The target is an ArsR/SmtB family metalloregulator transcription factor from Alphaproteobacteria.

Target sequence: MRSLASRHRLMILCSLLGGELSVGELGERLGLTQSNLSRHLATLRDEGLVGTRRARTTIYYRITSERVLPILTELYKLFCAEGGVEQGPS

Starting nanobody, numbered sequentially along the chain: QVQLQESGGGLVQAGGSLRLSCAASGSTSSILLMGWYRQAPGKQRELVAVIRNDLTYYADSVKGRFTISRDNAKNTVYLQMDSLRPEDTAVYYCNALANLGGPKEYWGQGTQVTVSS

A model of the two together, with the target as the first chain:
Amino acid sequence: MRSLASRHRLMILCSLLGGELSVGELGERLGLTQSNLSRHLATLRDEGLVGTRRARTTIYYRITSERVLPILTELYKLFCAEGGVEQGPS
Amino acid sequence: QVQLQESGGGLVQAGGSLRLSCAASGSTSSILLMGWYRQAPGKQRELVAVIRNDLTYYADSVKGRFTISRDNAKNTVYLQMDSLRPEDTAVYYCNALANLGGPKEYWGQGTQVTVSS
């Protein structure tokens, strides 16, 4: 999946492991401009990795691909949370 | 802190079934996803299945034979193992990924599954 070669798109997927997030919430968490973030989200949608849900005037994103789960499981410890990841038992 | 307790392992004949349970306790609201790994003697630990809300993933070697499920009210994840084969013999470990003041990973103690021919 080409989306997983992008640092920004991986960080978006890591952020969505905890649940749905709006574009505004993702931008704040990742320090990305809305235009840059929207481009990444469009790519993730087109590849079928995320989906949307509308609540009133807000659009939320969530992970919808089963295939991305094992990749994020392996990468979570090393990549998605670089500031505080603890290794599991070796 | 999150604690994981596996149960349900044992000895079973090939073609038989077992159900593993993994009960989570502690800061369970911080759990992002849970899964099962297994490790046979002399082999590396391998992913068996992962569950996150309504999404599930299975290793190819167990697809169609194993089913992962979750009871959110009990904070328990199950692995139903049907059509067991001798090559399924391993120690099975429950795993949880959580965000608790930062990313955390937790493992259970493991439960032995032995499938006799």

Every structure and binding outcome described here was predicted by computer, not measured.

## Step 1: Position 54

Aspartate 54 to glutamate, in the binder's CDR2 loop, left predicted binding about the same. The swap kept the negative charge and added one carbon of reach, but neither side chain held a lasting contact with the target. Binder Val50 picked up a contact with target Thr73, to no clear benefit. The starting design remained the running best.

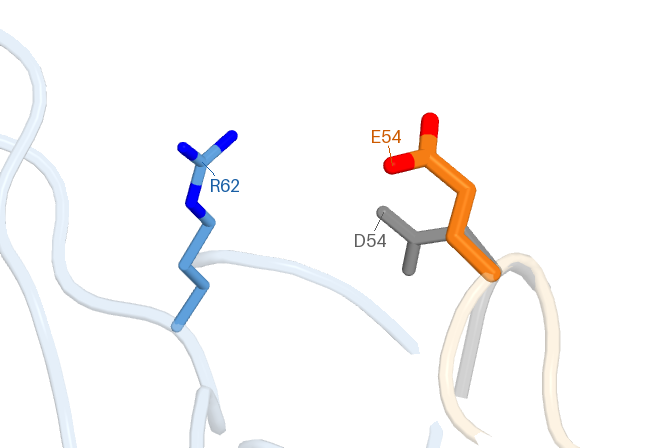
Aspartate 54 to glutamate near target Arg62, with the old side chain in gray, the new one in orange and the target in blue. In every panel, a dashed line is a polar contact in that particular model; the text goes by what most predictions agree on, which may be fewer bonds.

## Step 2: Position 57

Tyrosine 57 to arginine, also in CDR2, brought a large predicted loss. The tyrosine had rested against target Pro70, and with arginine the binder could no longer be placed reliably on the target. A long, positively charged side chain may be a poor match for proline's nonpolar ring. The swap was dropped.

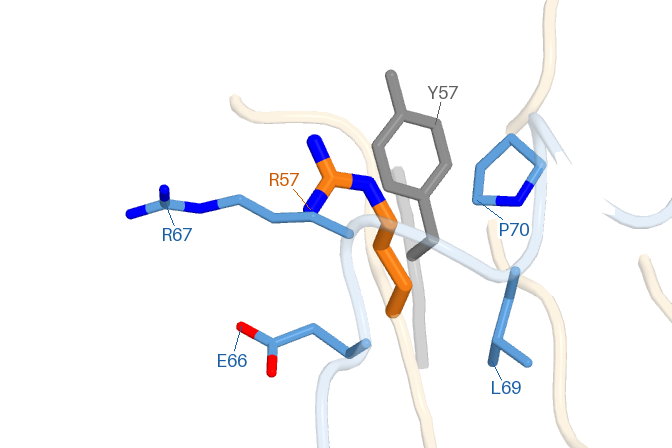
Tyrosine 57 to arginine, with target Glu66, Arg67, Leu69 and Pro70.

## Step 3: Position 103

In CDR3, proline 103 to glutamine was predicted to be tolerated. The proline had touched target Tyr76, Ala81 and Gly84, whereas glutamine found no steady partner, and the hydrogen bond from binder Ala98's backbone to target Tyr76 disappeared. New contacts from binder Val50 to target Thr73 and from binder Lys104 to target Ala81 may have compensated. With no net gain, proline stayed.

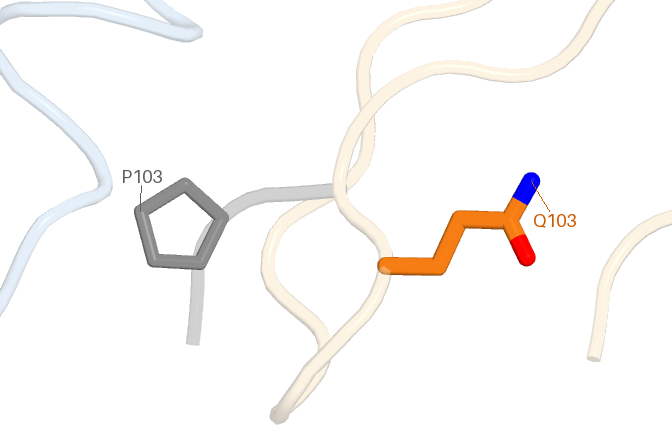
Proline 103 to glutamine, with the old binder superimposed on the new pose.

## Step 4: Position 52

Arginine 52 to leucine, in CDR2, was predicted to improve binding. The arginine had hydrogen-bonded to the backbone of target Leu16 and Leu17 while lying against Leu17 and Leu69. Leucine gave up those bonds, kept both packing partners and added target Ile63.

These three target side chains form a hydrophobic patch. Burying a charged group means stripping away its water, so leucine probably covered the patch at a lower cost than arginine did. This design became the running best.

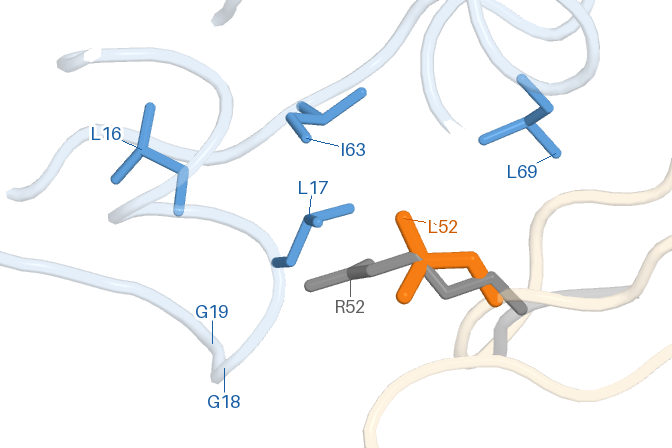
Arginine 52 to leucine, with target Leu16, Leu17, Ile63 and Leu69.

## Step 5: Positions 57, 103 and 105

Tyrosine 57 to isoleucine, proline 103 to leucine and glutamate 105 to aspartate were together predicted to be severely damaging. In the running best, binder Tyr57 covered target Leu69 and Pro70, binder Pro103 met target Tyr76 and Cys80, and Glu105 in CDR3 formed a salt bridge with target Lys77.

The variant had no trustworthy binding pose and was set aside. Aspartate's shorter reach could have strained the salt bridge, but its effect could not be separated from those of the other swaps.

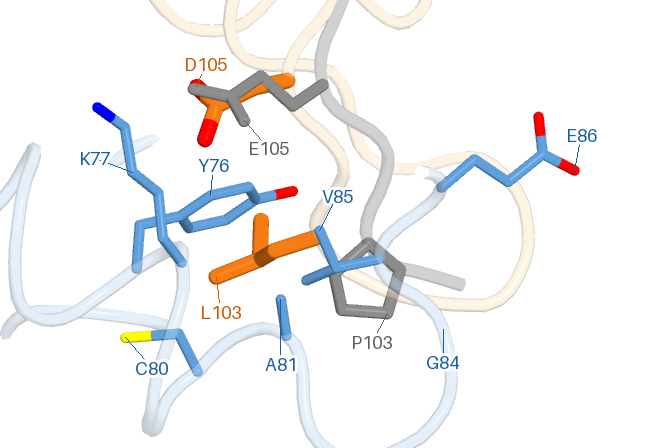
Proline 103 to leucine and glutamate 105 to aspartate, overlaid on the earlier pose near target Tyr76, Lys77 and Cys80.

## Step 6: Positions 53, 99 and 104

Asparagine 53 to arginine in CDR2, along with asparagine 99 to arginine and lysine 104 to alanine in CDR3, produced a predicted gain. Binder Asn53 had lacked a stable contact, but Arg53 hydrogen-bonded to the backbone of target Leu16 and Leu17, the partners given up in step 4. Arginine suits this job because its long side chain ends in several hydrogen bond donors.

Binder Ala104 settled against target Tyr76, whereas the lysine had touched target Glu86. Binder Arg99 only grazed target Gly18 and Tyr76, much as the asparagine had grazed Tyr76. The pose also shifted, bringing binder Leu97 onto target Lys77 and binder Leu100 onto target Ala81. Binder Pro103 left target Tyr76 and Cys80, and binder Tyr37 lost a hydrogen bond to target Lys77.

No single swap could be credited, and all three joined Leu52 in the new running best.

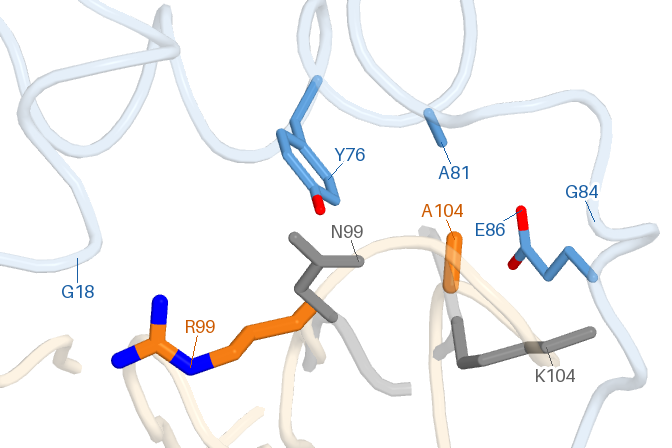
Lysine 104 to alanine and asparagine 99 to arginine, with target Gly18, Tyr76, Ala81 and Glu86.

## Step 7: Positions 33, 52 and 104

The predicted effect of leucine 33 to isoleucine, leucine 52 to tryptophan and alanine 104 to lysine was neutral. In CDR1, Ile33 packed against target Leu17 and Thr73, where leucine had only brushed Thr73. Binder Trp52 kept the hydrophobic patch covered and added a hydrogen bond to the backbone of target Leu17, while binder Lys104 hardly reached target Tyr76.

Among other rearrangements, binder Arg53 switched its hydrogen bonding to the backbone of target Gly18, and a salt bridge that the running best made between binder Asp54 and target Arg62 was lost. Gains and losses may have canceled, and the swaps were not kept.

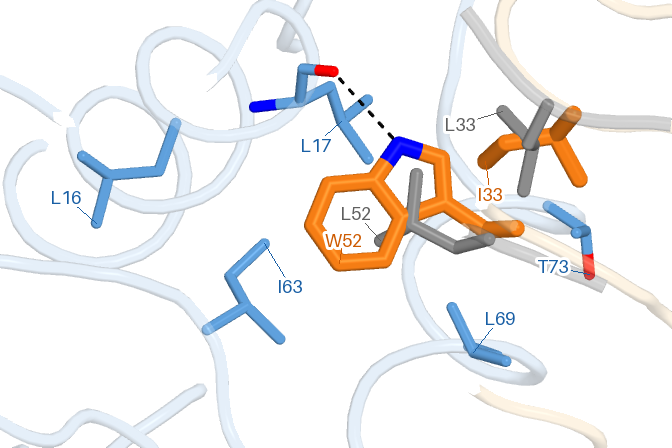
Leucine 52 to tryptophan and leucine 33 to isoleucine, with target Leu17, Ile63, Leu69 and Thr73.

## Step 8: Positions 53, 55 and 99

Arginine 53 to phenylalanine, leucine 55 to alanine and arginine 99 to histidine were predicted to destabilize the complex greatly. No dependable pose emerged, leaving only the old contacts as clues. Phenylalanine's side chain cannot donate hydrogen bonds to the target backbone, and alanine removes most of the CDR2 side chain that had lain against target Ile63, Thr64 and Glu66. Either could have mattered more than the change at the lightly engaged binder position 99. The running best stood.

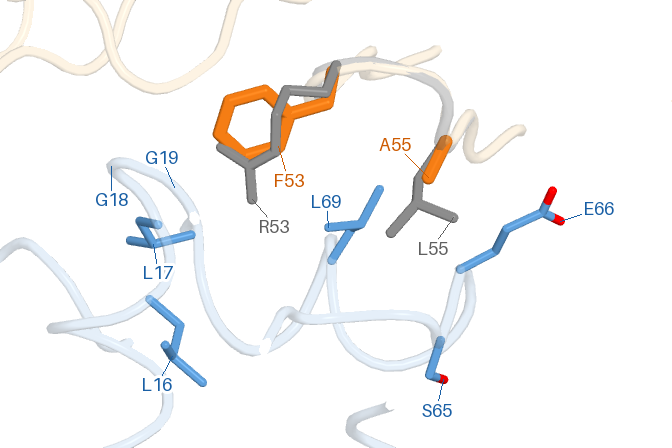
Arginine 53 to phenylalanine and leucine 55 to alanine, overlaid on the earlier pose near target Leu16, Leu17, Ser65 and Glu66.

## Step 9: Position 100

Leucine 100 to tryptophan, in CDR3, made little difference to predicted binding. Leucine had contacted target Ala81 and Glu82, but the larger ring held on to nothing. Elsewhere, the backbone of binder Thr56 gained a hydrogen bond to target Glu66. The leucine's contacts therefore seemed minor or easily offset, and the swap was not carried forward.

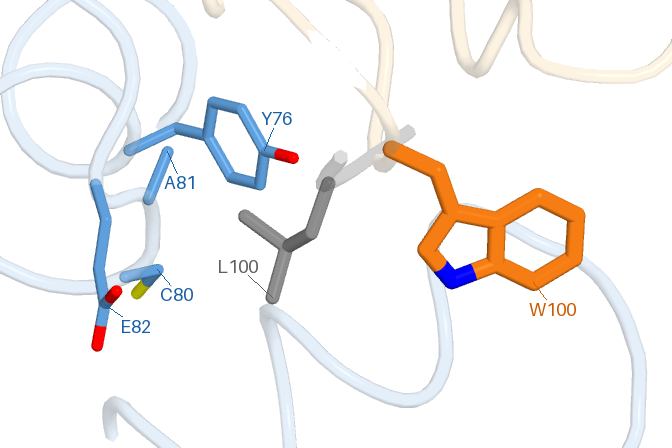
Leucine 100 to tryptophan, with target Tyr76, Cys80, Ala81 and Glu82.

## Step 10: Positions 32, 50 and 55

Leucine 32 to tryptophan, valine 50 to leucine and leucine 55 to glutamate gave a steep predicted loss. Leu32 in CDR1 had bridged target Leu17 and Tyr76, Val50 in CDR2 had sat on target Leu69 and Thr73, and binder Leu55 had touched target Glu66 and nearby residues.

The variant's placement was unreliable, and it was discarded. Larger side chains might have crowded the first two sites, and glutamate might have been repelled by target Glu66, but neither idea was tested alone.

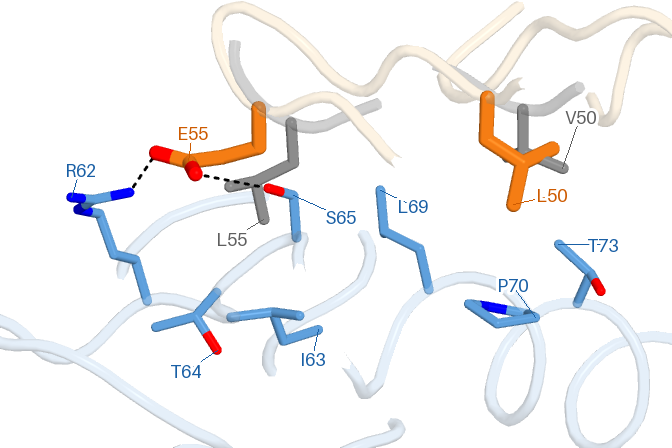
Leucine 55 to glutamate and valine 50 to leucine, with target Ile63, Thr64, Leu69 and Thr73.

## Step 11: Position 52

Leucine 52 to glycine was predicted to impair binding. Without a side chain, this position lost its hold on target Leu17, Ile63 and Leu69. Binder Arg53 also lost its hydrogen bonds to the target backbone, and binder Val50 left target Thr73. A new contact between binder Leu55 and target Leu69 did not make up for this. Leucine was retained, and the result suggested that it both filled the patch and helped position its neighbors.

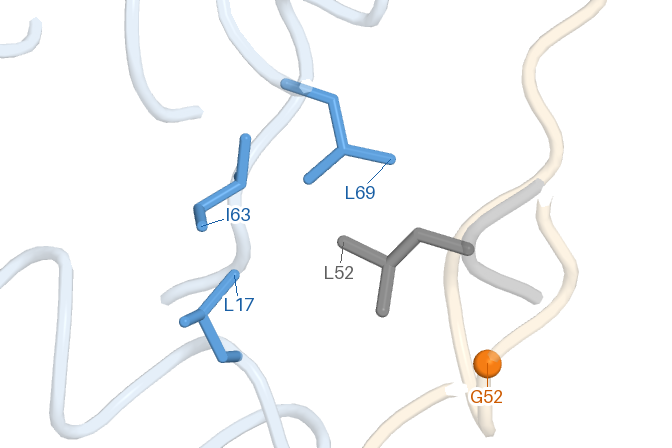
Leucine 52 to glycine, with target Leu17, Ile63 and Leu69.

## Step 12: Positions 52, 55 and 105

For leucine 52 to isoleucine, leucine 55 to phenylalanine and glutamate 105 to tyrosine, the predicted effect was strongly negative. The binder took a different pose, with its Ile52 on target Leu17 and Leu72 and its Phe55 on target Leu69, so neither touched target Ile63 any longer. Binder Tyr105 lay against target Phe79, Gly83 and Gly84, and the salt bridge to target Lys77 was gone. The new contacts appeared to be poor substitutes, and none of the swaps was kept.

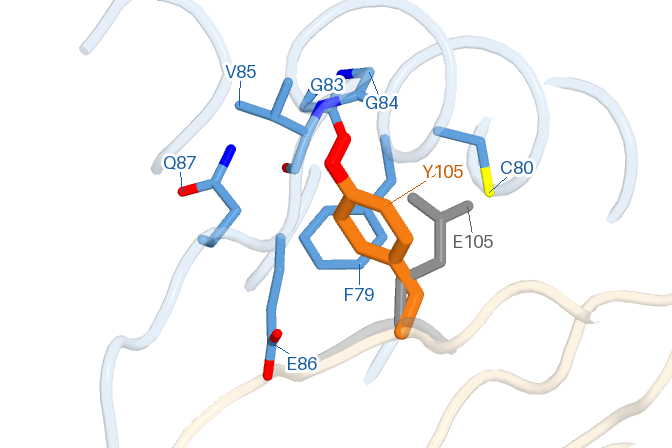
Glutamate 105 to tyrosine near target Phe79, Gly83 and Gly84, with the old binder superimposed on the new pose.

## Step 13: Positions 52, 55 and 102

Leucine 52 to isoleucine, leucine 55 to isoleucine and glycine 102 to asparagine were predicted to impair binding severely. No convincing complex was obtained, and the running best was unchanged.

Isoleucine is about as hydrophobic as leucine but branches closer to the backbone, which may have spoiled the fit around target Ile63. Gly102 in CDR3 had only skimmed target Gly84, though glycine can also allow loop shapes that other residues resist. The contacts did not settle the cause.

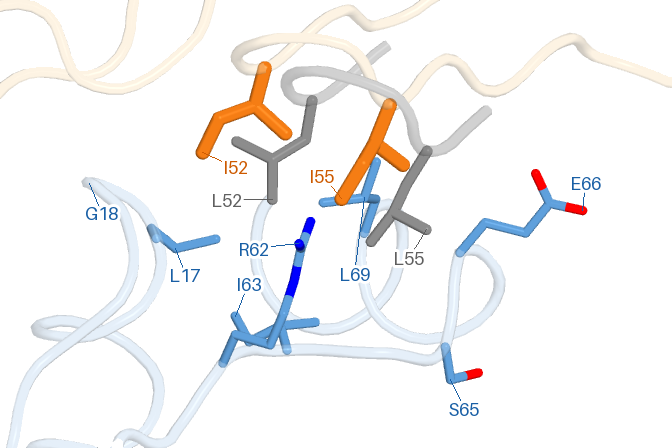
Leucine 55 to isoleucine and leucine 52 to isoleucine, with target Leu17, Ile63, Glu66 and Leu69.

## Step 14: Positions 32, 53 and 102

Combining leucine 32 to tryptophan, arginine 53 to leucine and glycine 102 to leucine led to a large predicted loss. The variant could not be positioned with confidence and was dropped. Tryptophan may have been too bulky beside target Leu17 and Tyr76, and a leucine side chain at binder position 53 could not hydrogen-bond to the target backbone. Replacing the glycine might also have constrained CDR3.

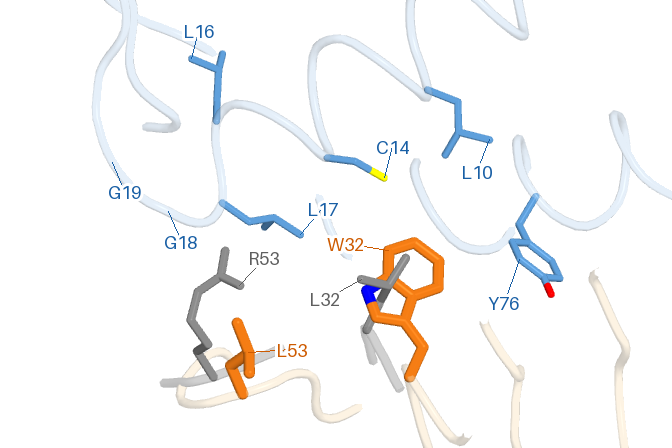
Leucine 32 to tryptophan and arginine 53 to leucine, with target Leu16, Leu17, Gly18 and Tyr76.

## Step 15: Position 105

Glutamate 105 to threonine was predicted to destabilize the complex sharply. The glutamate had both packed against target Lys77 and paired with its charge, whereas the short, neutral threonine made only glancing contact with target Tyr76, Val85 and Gln87.

The pose shifted, separating binder Arg53 from target Leu16, binder Asp54 from target Arg62 and binder Leu97 from target Lys77. Because this swap came alone, it pointed to the Glu105 salt bridge as an anchor for the wider interface. Glutamate stayed.

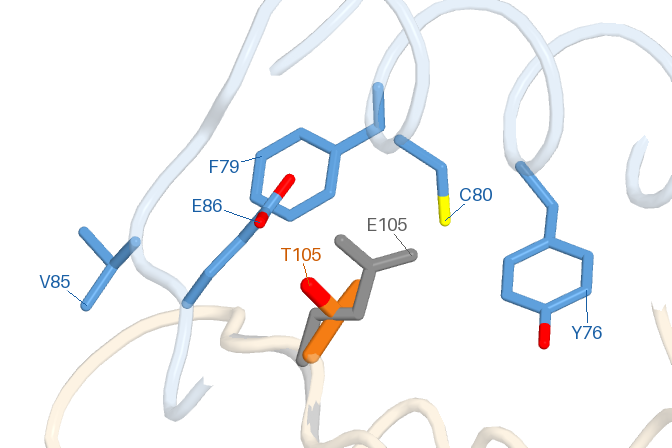
Glutamate 105 to threonine near target Tyr76, Phe79 and Val85, with the old binder superimposed on the new pose.

## Step 16: Position 57

Tyrosine 57 to serine was predicted to be tolerated. Despite its small size, serine still touched target Leu69 and Pro70. Binder Arg53 moved its hydrogen bonding from the backbone of target Leu16 and Leu17 to that of Ile63, and the backbone of binder Thr56 bonded to target Glu66.

The aromatic ring thus seemed dispensable, so the loss in step 2 more likely came from arginine's charge or length. The running best kept its tyrosine.

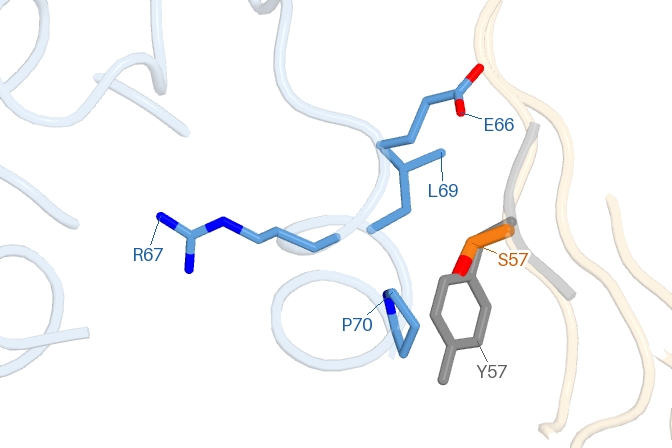
Tyrosine 57 to serine, with target Glu66, Arg67, Leu69 and Pro70.

## Step 17: Positions 53, 104 and 105

Arginine 53 to leucine, alanine 104 to leucine and glutamate 105 to valine were predicted to be highly damaging. The variant yielded no reliable pose and was not kept. Its nonpolar side chains could supply neither the hydrogen bonds to target Leu16 and Leu17 nor the salt bridge to target Lys77, and they added bulk beside target Tyr76. Given step 15, losing the glutamate alone may have been enough.

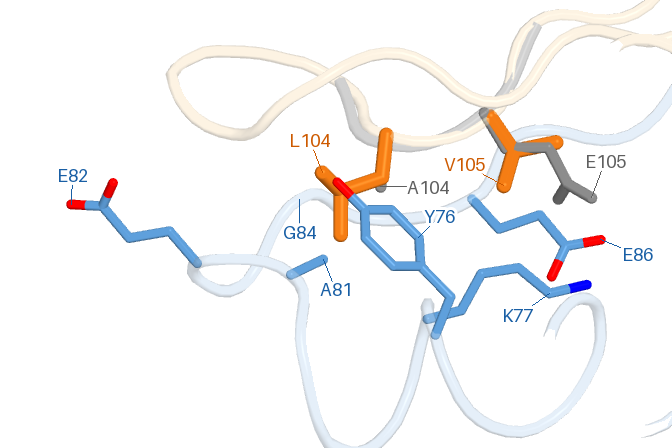
Glutamate 105 to valine and alanine 104 to leucine, overlaid on the earlier pose near target Tyr76, Lys77 and Ala81.

## What this target wants

The best design overall came from step 6 and carried arginine 52 to leucine, asparagine 53 to arginine, asparagine 99 to arginine and lysine 104 to alanine. It showed a large predicted gain over the start, with moderate confidence in the modelled interface.

Final nanobody: QVQLQESGGGLVQAGGSLRLSCAASGSTSSILLMGWYRQAPGKQRELVAVILRDLTYYADSVKGRFTISRDNAKNTVYLQMDSLRPEDTAVYYCNALARLGGPAEYWGQGTQVTVSS

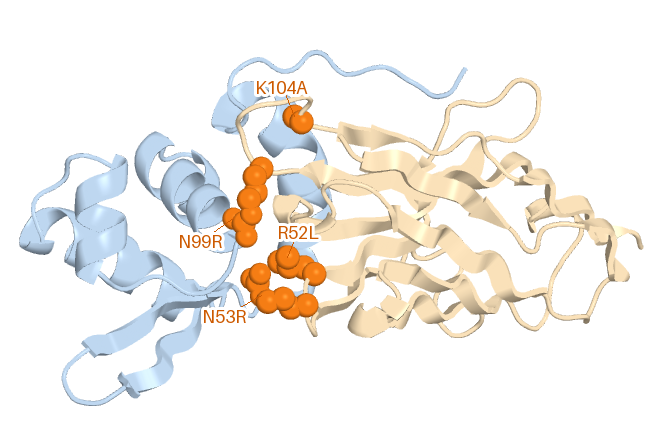
The whole final complex, with the target in pale blue, the binder in pale orange and side chains that differ from the start as orange spheres.

The predictions favor a binder that covers the target's hydrophobic surface and secures it with polar contacts. The clearest preferences are glutamate at binder position 105, paired with target Lys77, and a substantial nonpolar side chain at position 52, against target Leu17, Ile63 and Leu69. Leucine did better there than arginine or glycine, and tryptophan was tolerated alongside other swaps.

On weaker evidence from combined swaps, they favor keeping binder Leu32, Val50 and Leu55 for packing, Arg53 for hydrogen bonds to the target backbone, and Ala104 against target Tyr76. Binder Leu47, Leu97 and Ala98 also contacted the target but were never varied. Positions 54, 100 and 103 each accepted a single swap, and position 57 accepted serine as well as tyrosine.

The predictions argue against arginine at 57, removing the side chain at 52 and giving up the glutamate at 105. They also favor caution in reshaping several packing residues at once, since every combination that replaced binder Leu32 or Leu55 brought a large predicted loss.